Q: The target is the Clostridium PTS N-acetylglucosamine transporter subunit IIBC, possibly just one domain: MKVRKYLIISHNKLAEGMKNTVEFFSGENKELYFINCYIDNEPVGEKLKRFIQKLNYGDELIIFTDLIGGSVNQEAIKLLGQDKIHVISGFNLALVLEVLLLDKDSKLDEEIPLIVEKARKNICYMNTYKFEVEDED

The starting binder is a nanobody: QVQLQESGGGLVQPGGSLRLSCAASGSIKGIIAMGWYRQAPGKQRELVAAITSGGNTYYADSVKGRFTISRDNAKNTVYLQMNSLKPEDTAVYYCTAFDVLTARYYWGQGTQVTVSS

Computed backbone of the complex, before any changes:
């Protein structure tokens, strides 16, 4: 049976912090994984390869990477030739939470671009942010 | 849209107990936290207790040990058990929910809690 899996991978412990924060809000998710890179001597590519080797045939994988163009992101995009692997750079909390809320039958190639666009809009310089008038209950 | 329906407020003597309920309905898939604020006359609204969908809780210092927040995921309902009530707990209590998909807080209509001899 196909399983959708989620990997957060980062320089240092950012990935662990994001997984913990996501689970603080949403509860434990057994398909949410993290990899902290550059905290030991193991190269990013080796950590990623070991994780990929544990996937079952037919699994979907969504990889969240930190800096676009950084070494973690560069290693992850080498996987884009493989079917059912999706890579996102520059994750934030709202992005990760929204991706985790997608229905398991959703088409990731259609939904992820929309979620990414929405997550970018949630990064605001609040000193000049203009609030919209809200409906009152 | 998220609708919040509160119940359980009322008049109680000092030392008594009340249980507030808040049922969420509508488009609730994105709710990641619910909680209770209170506002006494002439005072600012304050957060009393909160619970995440993952079950993690927060309490204001003034209510720790006396109030317990809990949730029933099947009913999309949050409860506030208020024990050992004091006159300073008198306020309108508002249920709230934060929805990550809309980036909005939703508020109930409020329920009056009065602690008086």
């Amino acid at each position: 049976m196909k399983v959708r899996k989620y990997l957060i991978i980062s320089h240092n412990k950012l990935a662990e912090g994001m997984k913990n924060t996501v689970e603080f809000f949403s509860g434990e998710n057994k398909e949410l994984y993290f990899i902290n890179c550059y905290i030991d001597n193991e190269p990013v590519g080796e950590k990623l390869k070991r994780f990929i080797q544990k996937l079952n045939y037919g699994d979907e994988l969504i990889i969240f990477t930190d800096l676009i163009g950084g070494s973690v992101n560069q290693e992850a995009i080498k996987l884009l030739g493989q079917d059912k692997i999706h890579v996102i750079s520059g994750f934030n909390l709202a992005l990760v939470l929204e991706v985790l809320l997608l229905d398991k039958d959703s088409k990731l190639d259609e939904e992820i671009p929309l979620i990414v666009e929405k997550a970018r809009k949630n990064i605001c310089y609040m000193n000049t942010y203009k609030f919209e008038v809200e409906d009152e209950d | 849209q998220v609708q919040l329906q509160e119940s359980g407020g009322g008049l109680v003597q000092p030392g008594g107990s009340l249980r507030l309920s808040c049922a969420a309905s509508g488009s609730i898939k994105g709710i990641i936290a619910m909680g209770w604020y209170r506002q006494a006359p002439g005072k600012q609204r304050e957060l009393v207790a909160a619970i995440t969908s993952g079950g993690n809780t927060y309490y204001a210092d003034s209510v720790k040990g006396r109030f317990t927040i809990s949730r029933d995921n099947a009913k999309n309902t949050v409860y506030l058990q208020m024990n050992s009530l004091k006159p300073e707990d008198t306020a309108v209590y508002y249920c709230t929910a934060f929805d990550v998909l809309t980036a909005r807080y939703y508020w109930g209509q409020g329920t009056q809690v009065t602690v008086s001899s």

Where do they meet?

A: The binder's CDR2 loop lies against target Phe24 and Phe25, while CDR3 meets a helical surface including Ala94, Leu97, Glu98, Leu101 and Lys118. CDR1 reaches target Phe25, Leu101 and Asp103. Numbering runs sequentially along each chain, without an antibody scheme. All structures and binding changes here are computed, not measured.

Q: Binder Ser53 and Gly54 make backbone hydrogen bonds with target Phe25, and Ala103 has no lasting contact. Would S53K/G54A/A103Y strengthen the grip?

A: Yes, predicted binding strengthens, making this the incumbent, the design that subsequent swaps build on. Both bonds persist, Ala54 meets target Ser26, and Tyr103 rests against target Ala94, Lys118 and Asn122. The added packing probably helps, though no swap is isolated.

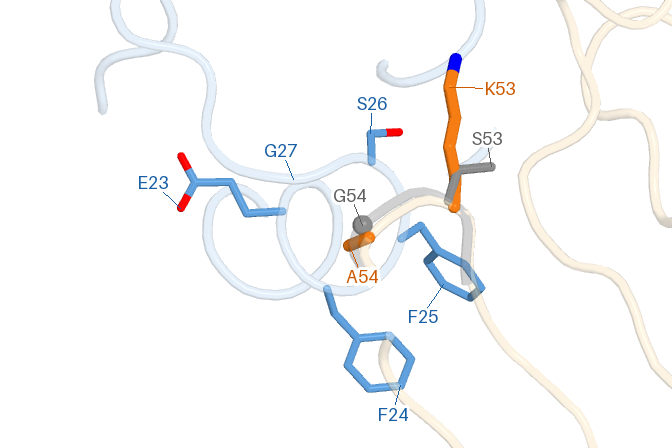
G54A/S53K near target Phe25 and Ser26, with old side chains gray, new ones orange and target residues blue. These views use one predicted model apiece and draw its polar contacts as dashes; the text follows the consensus of the predictions, so the two can differ.

Q: Binder Thr52 hydrogen-bonds to target Phe24's backbone and touches both phenylalanines. Val100 sits against target Ala94 and Leu97. Binder Leu101 touches target Glu98 and Leu101, with a backbone hydrogen bond to Lys118. Is T52S/V100F/L101Y tighter, looser or the same?

A: Far looser, by prediction, with no reliable bound arrangement. Two aromatic rings may crowd the helices, and serine lacks threonine's methyl group for packing.

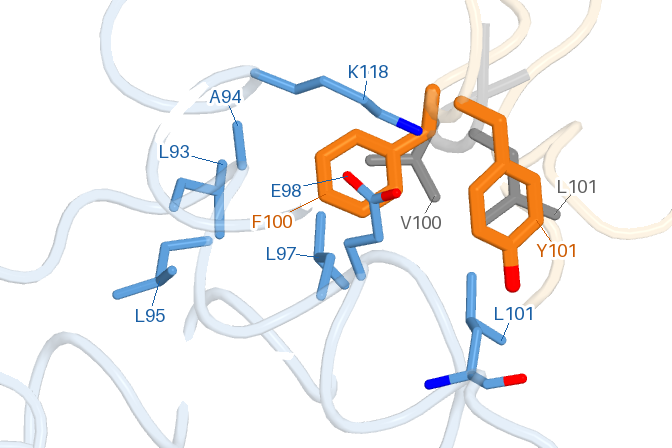
V100F/L101Y near target Ala94, Leu97, Glu98 and Leu101.

Q: Binder Ile32 touches target Phe25, Ala54 meets Phe25 and Ser26, and Asn56 hydrogen-bonds to Phe24. How does predicted affinity change with I32V/A54P/N56T?

A: It falls sharply, and the binder's placement is uncertain. Proline removes a backbone NH and restricts the loop, which could disrupt its pairing with the target.

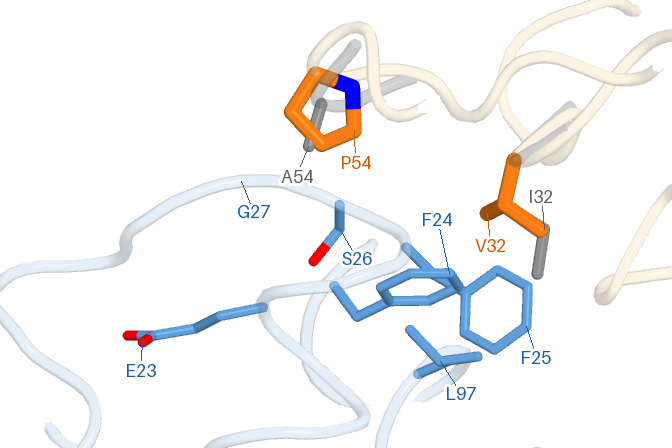
A54P/I32V near target Phe24, Phe25 and Ser26.

Q: Binder Thr52 holds the target phenylalanines, Tyr103 covers Ala94, Lys118 and Asn122, and Arg104 grazes Glu134. Is T52H/Y103V/R104H predicted to strengthen or weaken binding?

A: To weaken it greatly. The new contacts are unresolved, but histidine may fit poorly in threonine's space, and valine lacks tyrosine's reach.

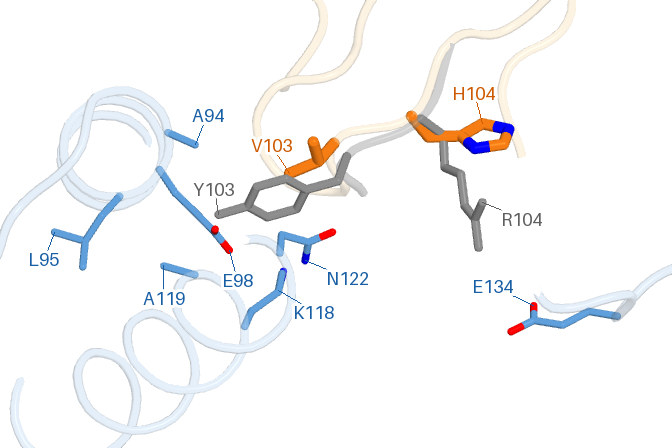
Y103V/R104H overlaid on the earlier design's pose, near target Ala94, Lys118, Asn122 and Glu134.

Q: Binder Leu101 leans on target Glu98 and Leu101, and Tyr103 on Ala94, Lys118 and Asn122. Is L101V/Y103A a gain or a loss?

A: A predicted loss. Val101 keeps only the backbone bond to target Lys118, and Ala103 just brushes Asn122. Shortening both side chains probably leaves too much helical surface uncovered.

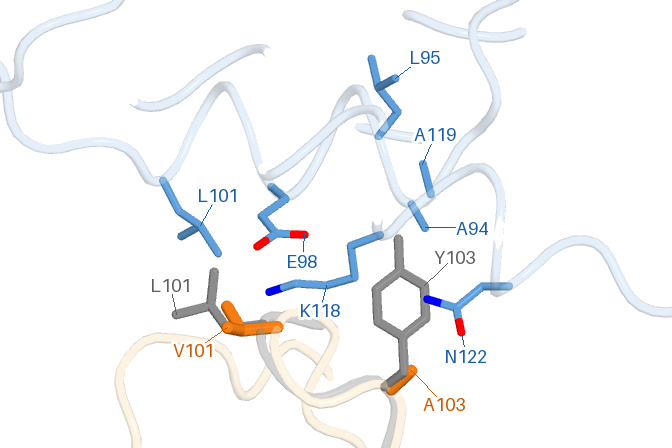
L101V/Y103A near target Glu98, Lys118 and Asn122.

Q: Binder Ile32 touches target Phe25, Asn56 bonds to Phe24, and Tyr103 lies against Lys118 and its neighbours. Would I32V/N56F/Y103R strengthen the grip?

A: No, the modelled grip is much weaker, and no convincing complex emerges. Phenylalanine cannot make asparagine's side-chain hydrogen bond, and arginine may be repelled by target Lys118.

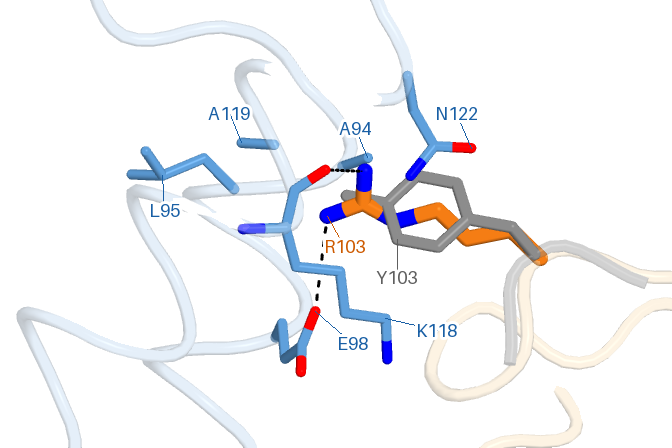
Y103R near target Ala94, Glu98, Lys118 and Asn122.

Q: Binder Phe98 has no stable target contact, and Arg104 only skims Glu134. What is the verdict on F98Y/R104K?

A: Tighter in the prediction, so this mutant becomes the incumbent. Neither new residue holds the target steadily, while contact with target Glu98 passes from binder Leu101 to Tyr103. The loop may settle differently, but the contacts don't clearly explain the gain.

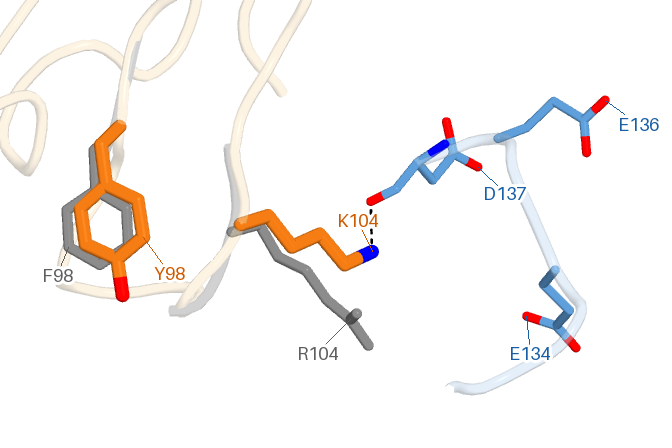
R104K/F98Y with target Glu134, Glu136 and Asp137.

Q: Binder Ala33 has no regular partner, Ala54 meets target Phe25 and Ser26, and Tyr103 now spans Ala94, Glu98, Lys118 and Asn122. What does A33V/A54G/Y103A do to affinity?

A: Predicted affinity falls. Val33 reaches target Phe25 and binder Leu101 regains Glu98, but Gly54 loses Ser26 and Ala103 merely grazes Asn122. The lost packing apparently outweighs the additions.

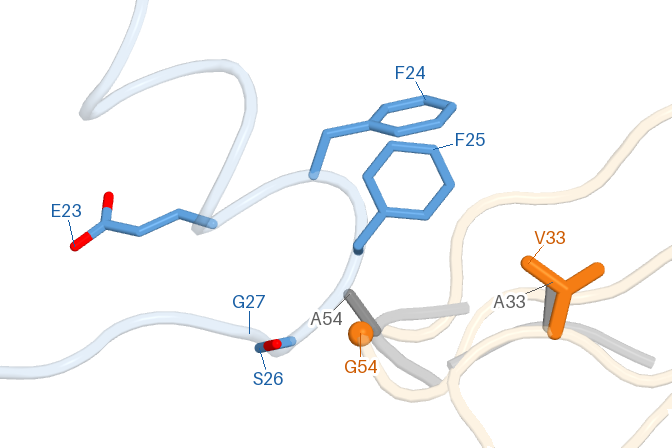
A54G/A33V near target Phe25 and Ser26.

Q: Binder Gly30 brushes target Leu101, Val100 touches Ala94 and Leu97, and Tyr103 covers the adjoining patch. Should G30S/V100I/Y103I strengthen or weaken binding?

A: It is predicted to weaken it severely. Ser30 and Ile100 keep the old contacts, but the binder shifts, Ile103 misses target Ala94 and Glu98, and binder Lys29 stops packing against target Leu101. Hydrophobicity alone seems insufficient here without the matching shape.

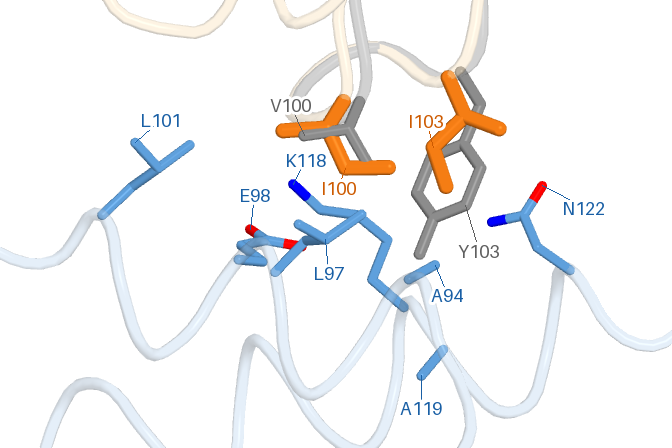
Y103I/V100I near target Ala94, Leu97, Lys118 and Asn122.

Q: Binder Gly30 skims target Leu101, while Thr52 and Ala54 bond to the backbones of Phe24 and Phe25. Is G30I/T52V/A54L a gain or a loss?

A: A large computed loss, with no dependable placement. Valine resembles threonine in shape but lacks its hydrogen-bonding hydroxyl, and the two bulkier swaps may add crowding.

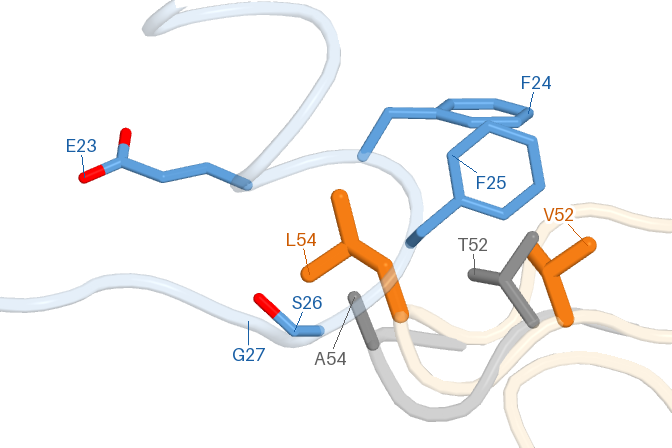
A54L/T52V near target Phe24, Phe25 and Ser26.

Q: Binder Lys53 pairs with target Phe25's backbone, and Tyr58 has no steady contact. Binder Leu101 touches target Leu101 and bonds to Lys118. Would K53S/Y58G/L101V strengthen the grip?

A: Yes, predicted binding improves, and this becomes the incumbent. Both backbone bonds survive. Val101 touches target Glu98 instead of Leu101, while Tyr103 releases Glu98. These exchanges offer no clear explanation. Valine is evidently tolerated here, however, which hints that Y103A drives the earlier L101V/Y103A loss.

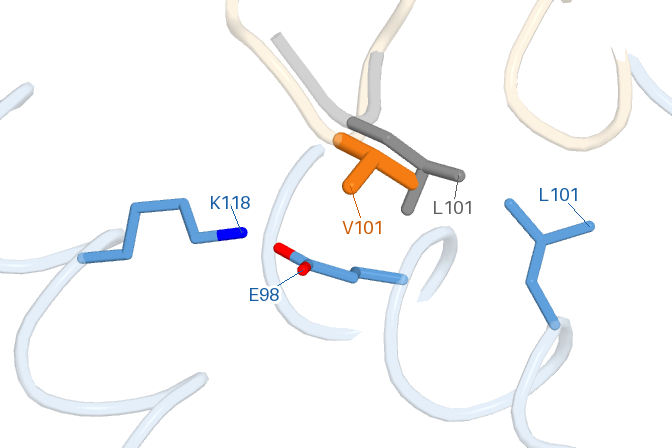
L101V near target Glu98, Leu101 and Lys118.

Q: Binder Val101 meets target Glu98 and Lys118, and Tyr103 meets Ala94, Lys118 and Asn122. Is V101I/Y103F tighter, looser or the same?

A: Looser, as modelled. Yet Ile101 adds contact with target Leu101, and Phe103 keeps tyrosine's partners, so the contacts don't account for it. Tyrosine's hydroxyl may suit this partly polar patch, or isoleucine may fit less comfortably.

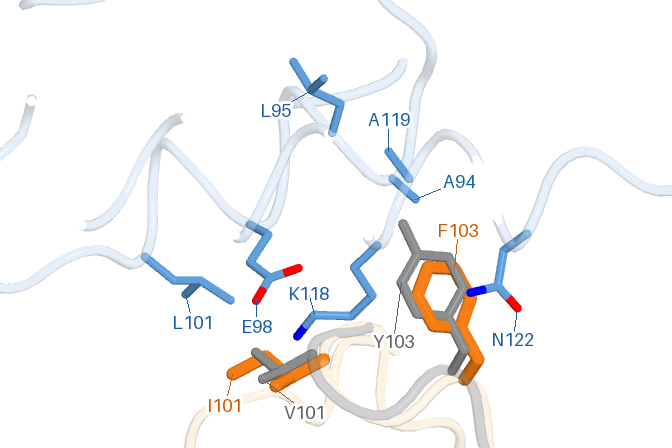
Y103F/V101I near target Ala94, Glu98, Leu101 and Lys118.

Q: Binder Thr52 and Asn56 hydrogen-bond to target Phe24's backbone, and Ser53 to Phe25's. How does affinity respond to T52R/S53R/N56Y?

A: Predicted affinity drops steeply. Arg52 and Tyr56 retain the packing, and Arg53 keeps its bond while adding target Ser26, but both hydrogen bonds to Phe24 vanish. That suggests this site needs short polar groups placed precisely against its backbone.

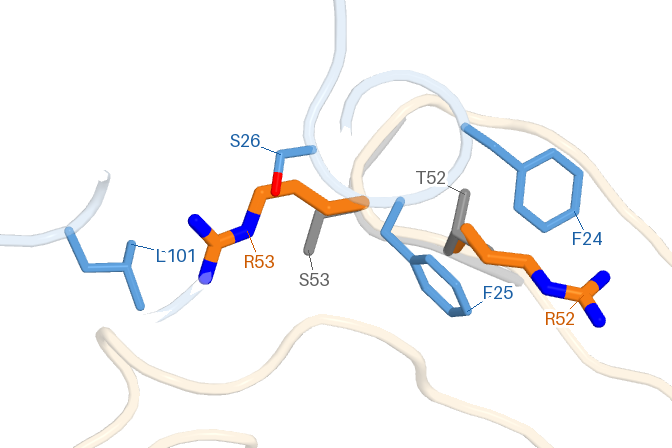
T52R/S53R near target Phe24, Phe25 and Ser26.

Q: Binder Lys29 forms a salt bridge with target Asp103 and bonds to Leu101's backbone. Thr52 holds the target phenylalanines, and Val101 meets Glu98 and Lys118. Is K29I/T52H/V101T expected to strengthen or weaken binding?

A: It is expected to weaken it greatly, and no trustworthy arrangement is found. Isoleucine cannot form the salt bridge, and histidine may again disturb CDR2.

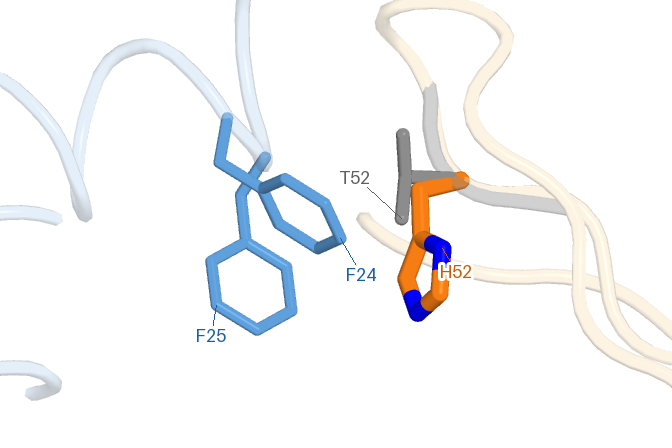
T52H beside target Phe24 and Phe25.

Q: Binder Val100 rests on target Ala94 and Leu97, Val101 on Glu98, and Tyr103 on Ala94, Lys118 and Asn122. Is V100R/V101Y/Y103F a gain or a loss?

A: A heavy predicted loss, leaving the contacts uncertain. Arginine brings a long, charged side chain to a nonpolar spot, a plausible cause, though the other swaps may contribute.

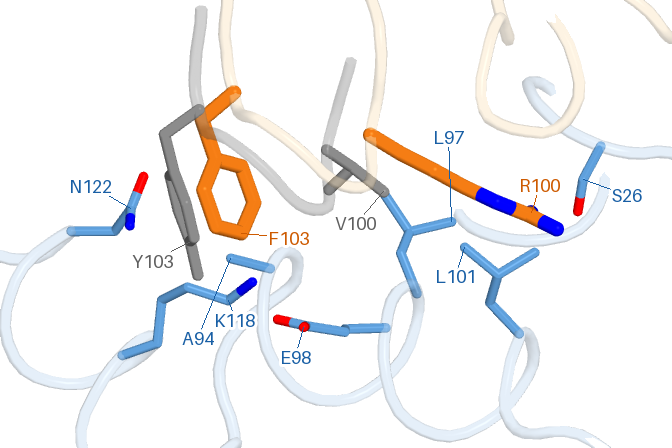
Y103F/V100R near target Ala94, Leu97, Lys118 and Asn122.

Q: Which design is best overall?

A: The incumbent carrying G54A/Y58G/F98Y/L101V/A103Y/R104K, with position 53 back to serine. It is predicted to bind far better than the start, with moderate confidence in the interface. Its sequence is: QVQLQESGGGLVQPGGSLRLSCAASGSIKGIIAMGWYRQAPGKQRELVAAITSAGNTGYADSVKGRFTISRDNAKNTVYLQMNSLKPEDTAVYYCTAYDVVTYKYYWGQGTQVTVSS

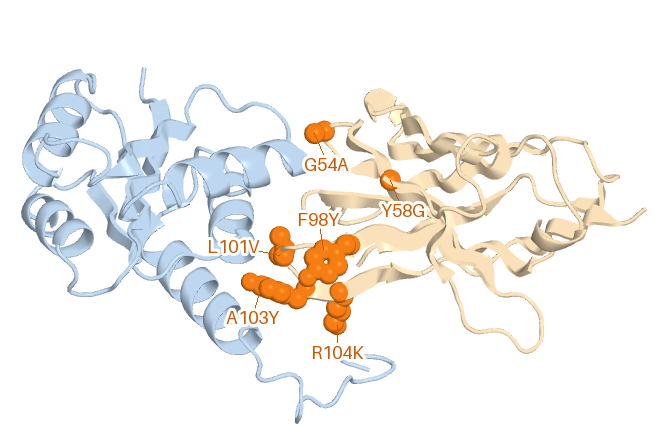
The final complex, with the target pale blue, the binder pale orange and side chains that differ from the start as orange spheres.

Q: What does this target want from a binder?

A: The predictions favor short polar side chains at binder 52 and 56, threonine and asparagine, bonding to target Phe24's backbone. Positions 53 and 54 pair with target Phe25 through their backbones, with serine or lysine accepted at 53 and a small alanine at 54 reaching Ser26. In CDR1, the best design keeps hydrophobic Ile32 against target Phe25 and positive Lys29 beside target Asp103.

Against the helices, they favor compact Val100, valine or leucine at binder 101, and a broad tyrosine at 103 covering target Ala94, Lys118 and Asn122.

They discourage proline or leucine at binder 54 and aromatic bulk at 100 and 101. Every mutant replacing Thr52, Asn56, Val100 or Tyr103 fares worse, although those swaps always come with others, so individual blame remains an inference. Extra contact appears most useful when the existing hydrogen bonds stay intact.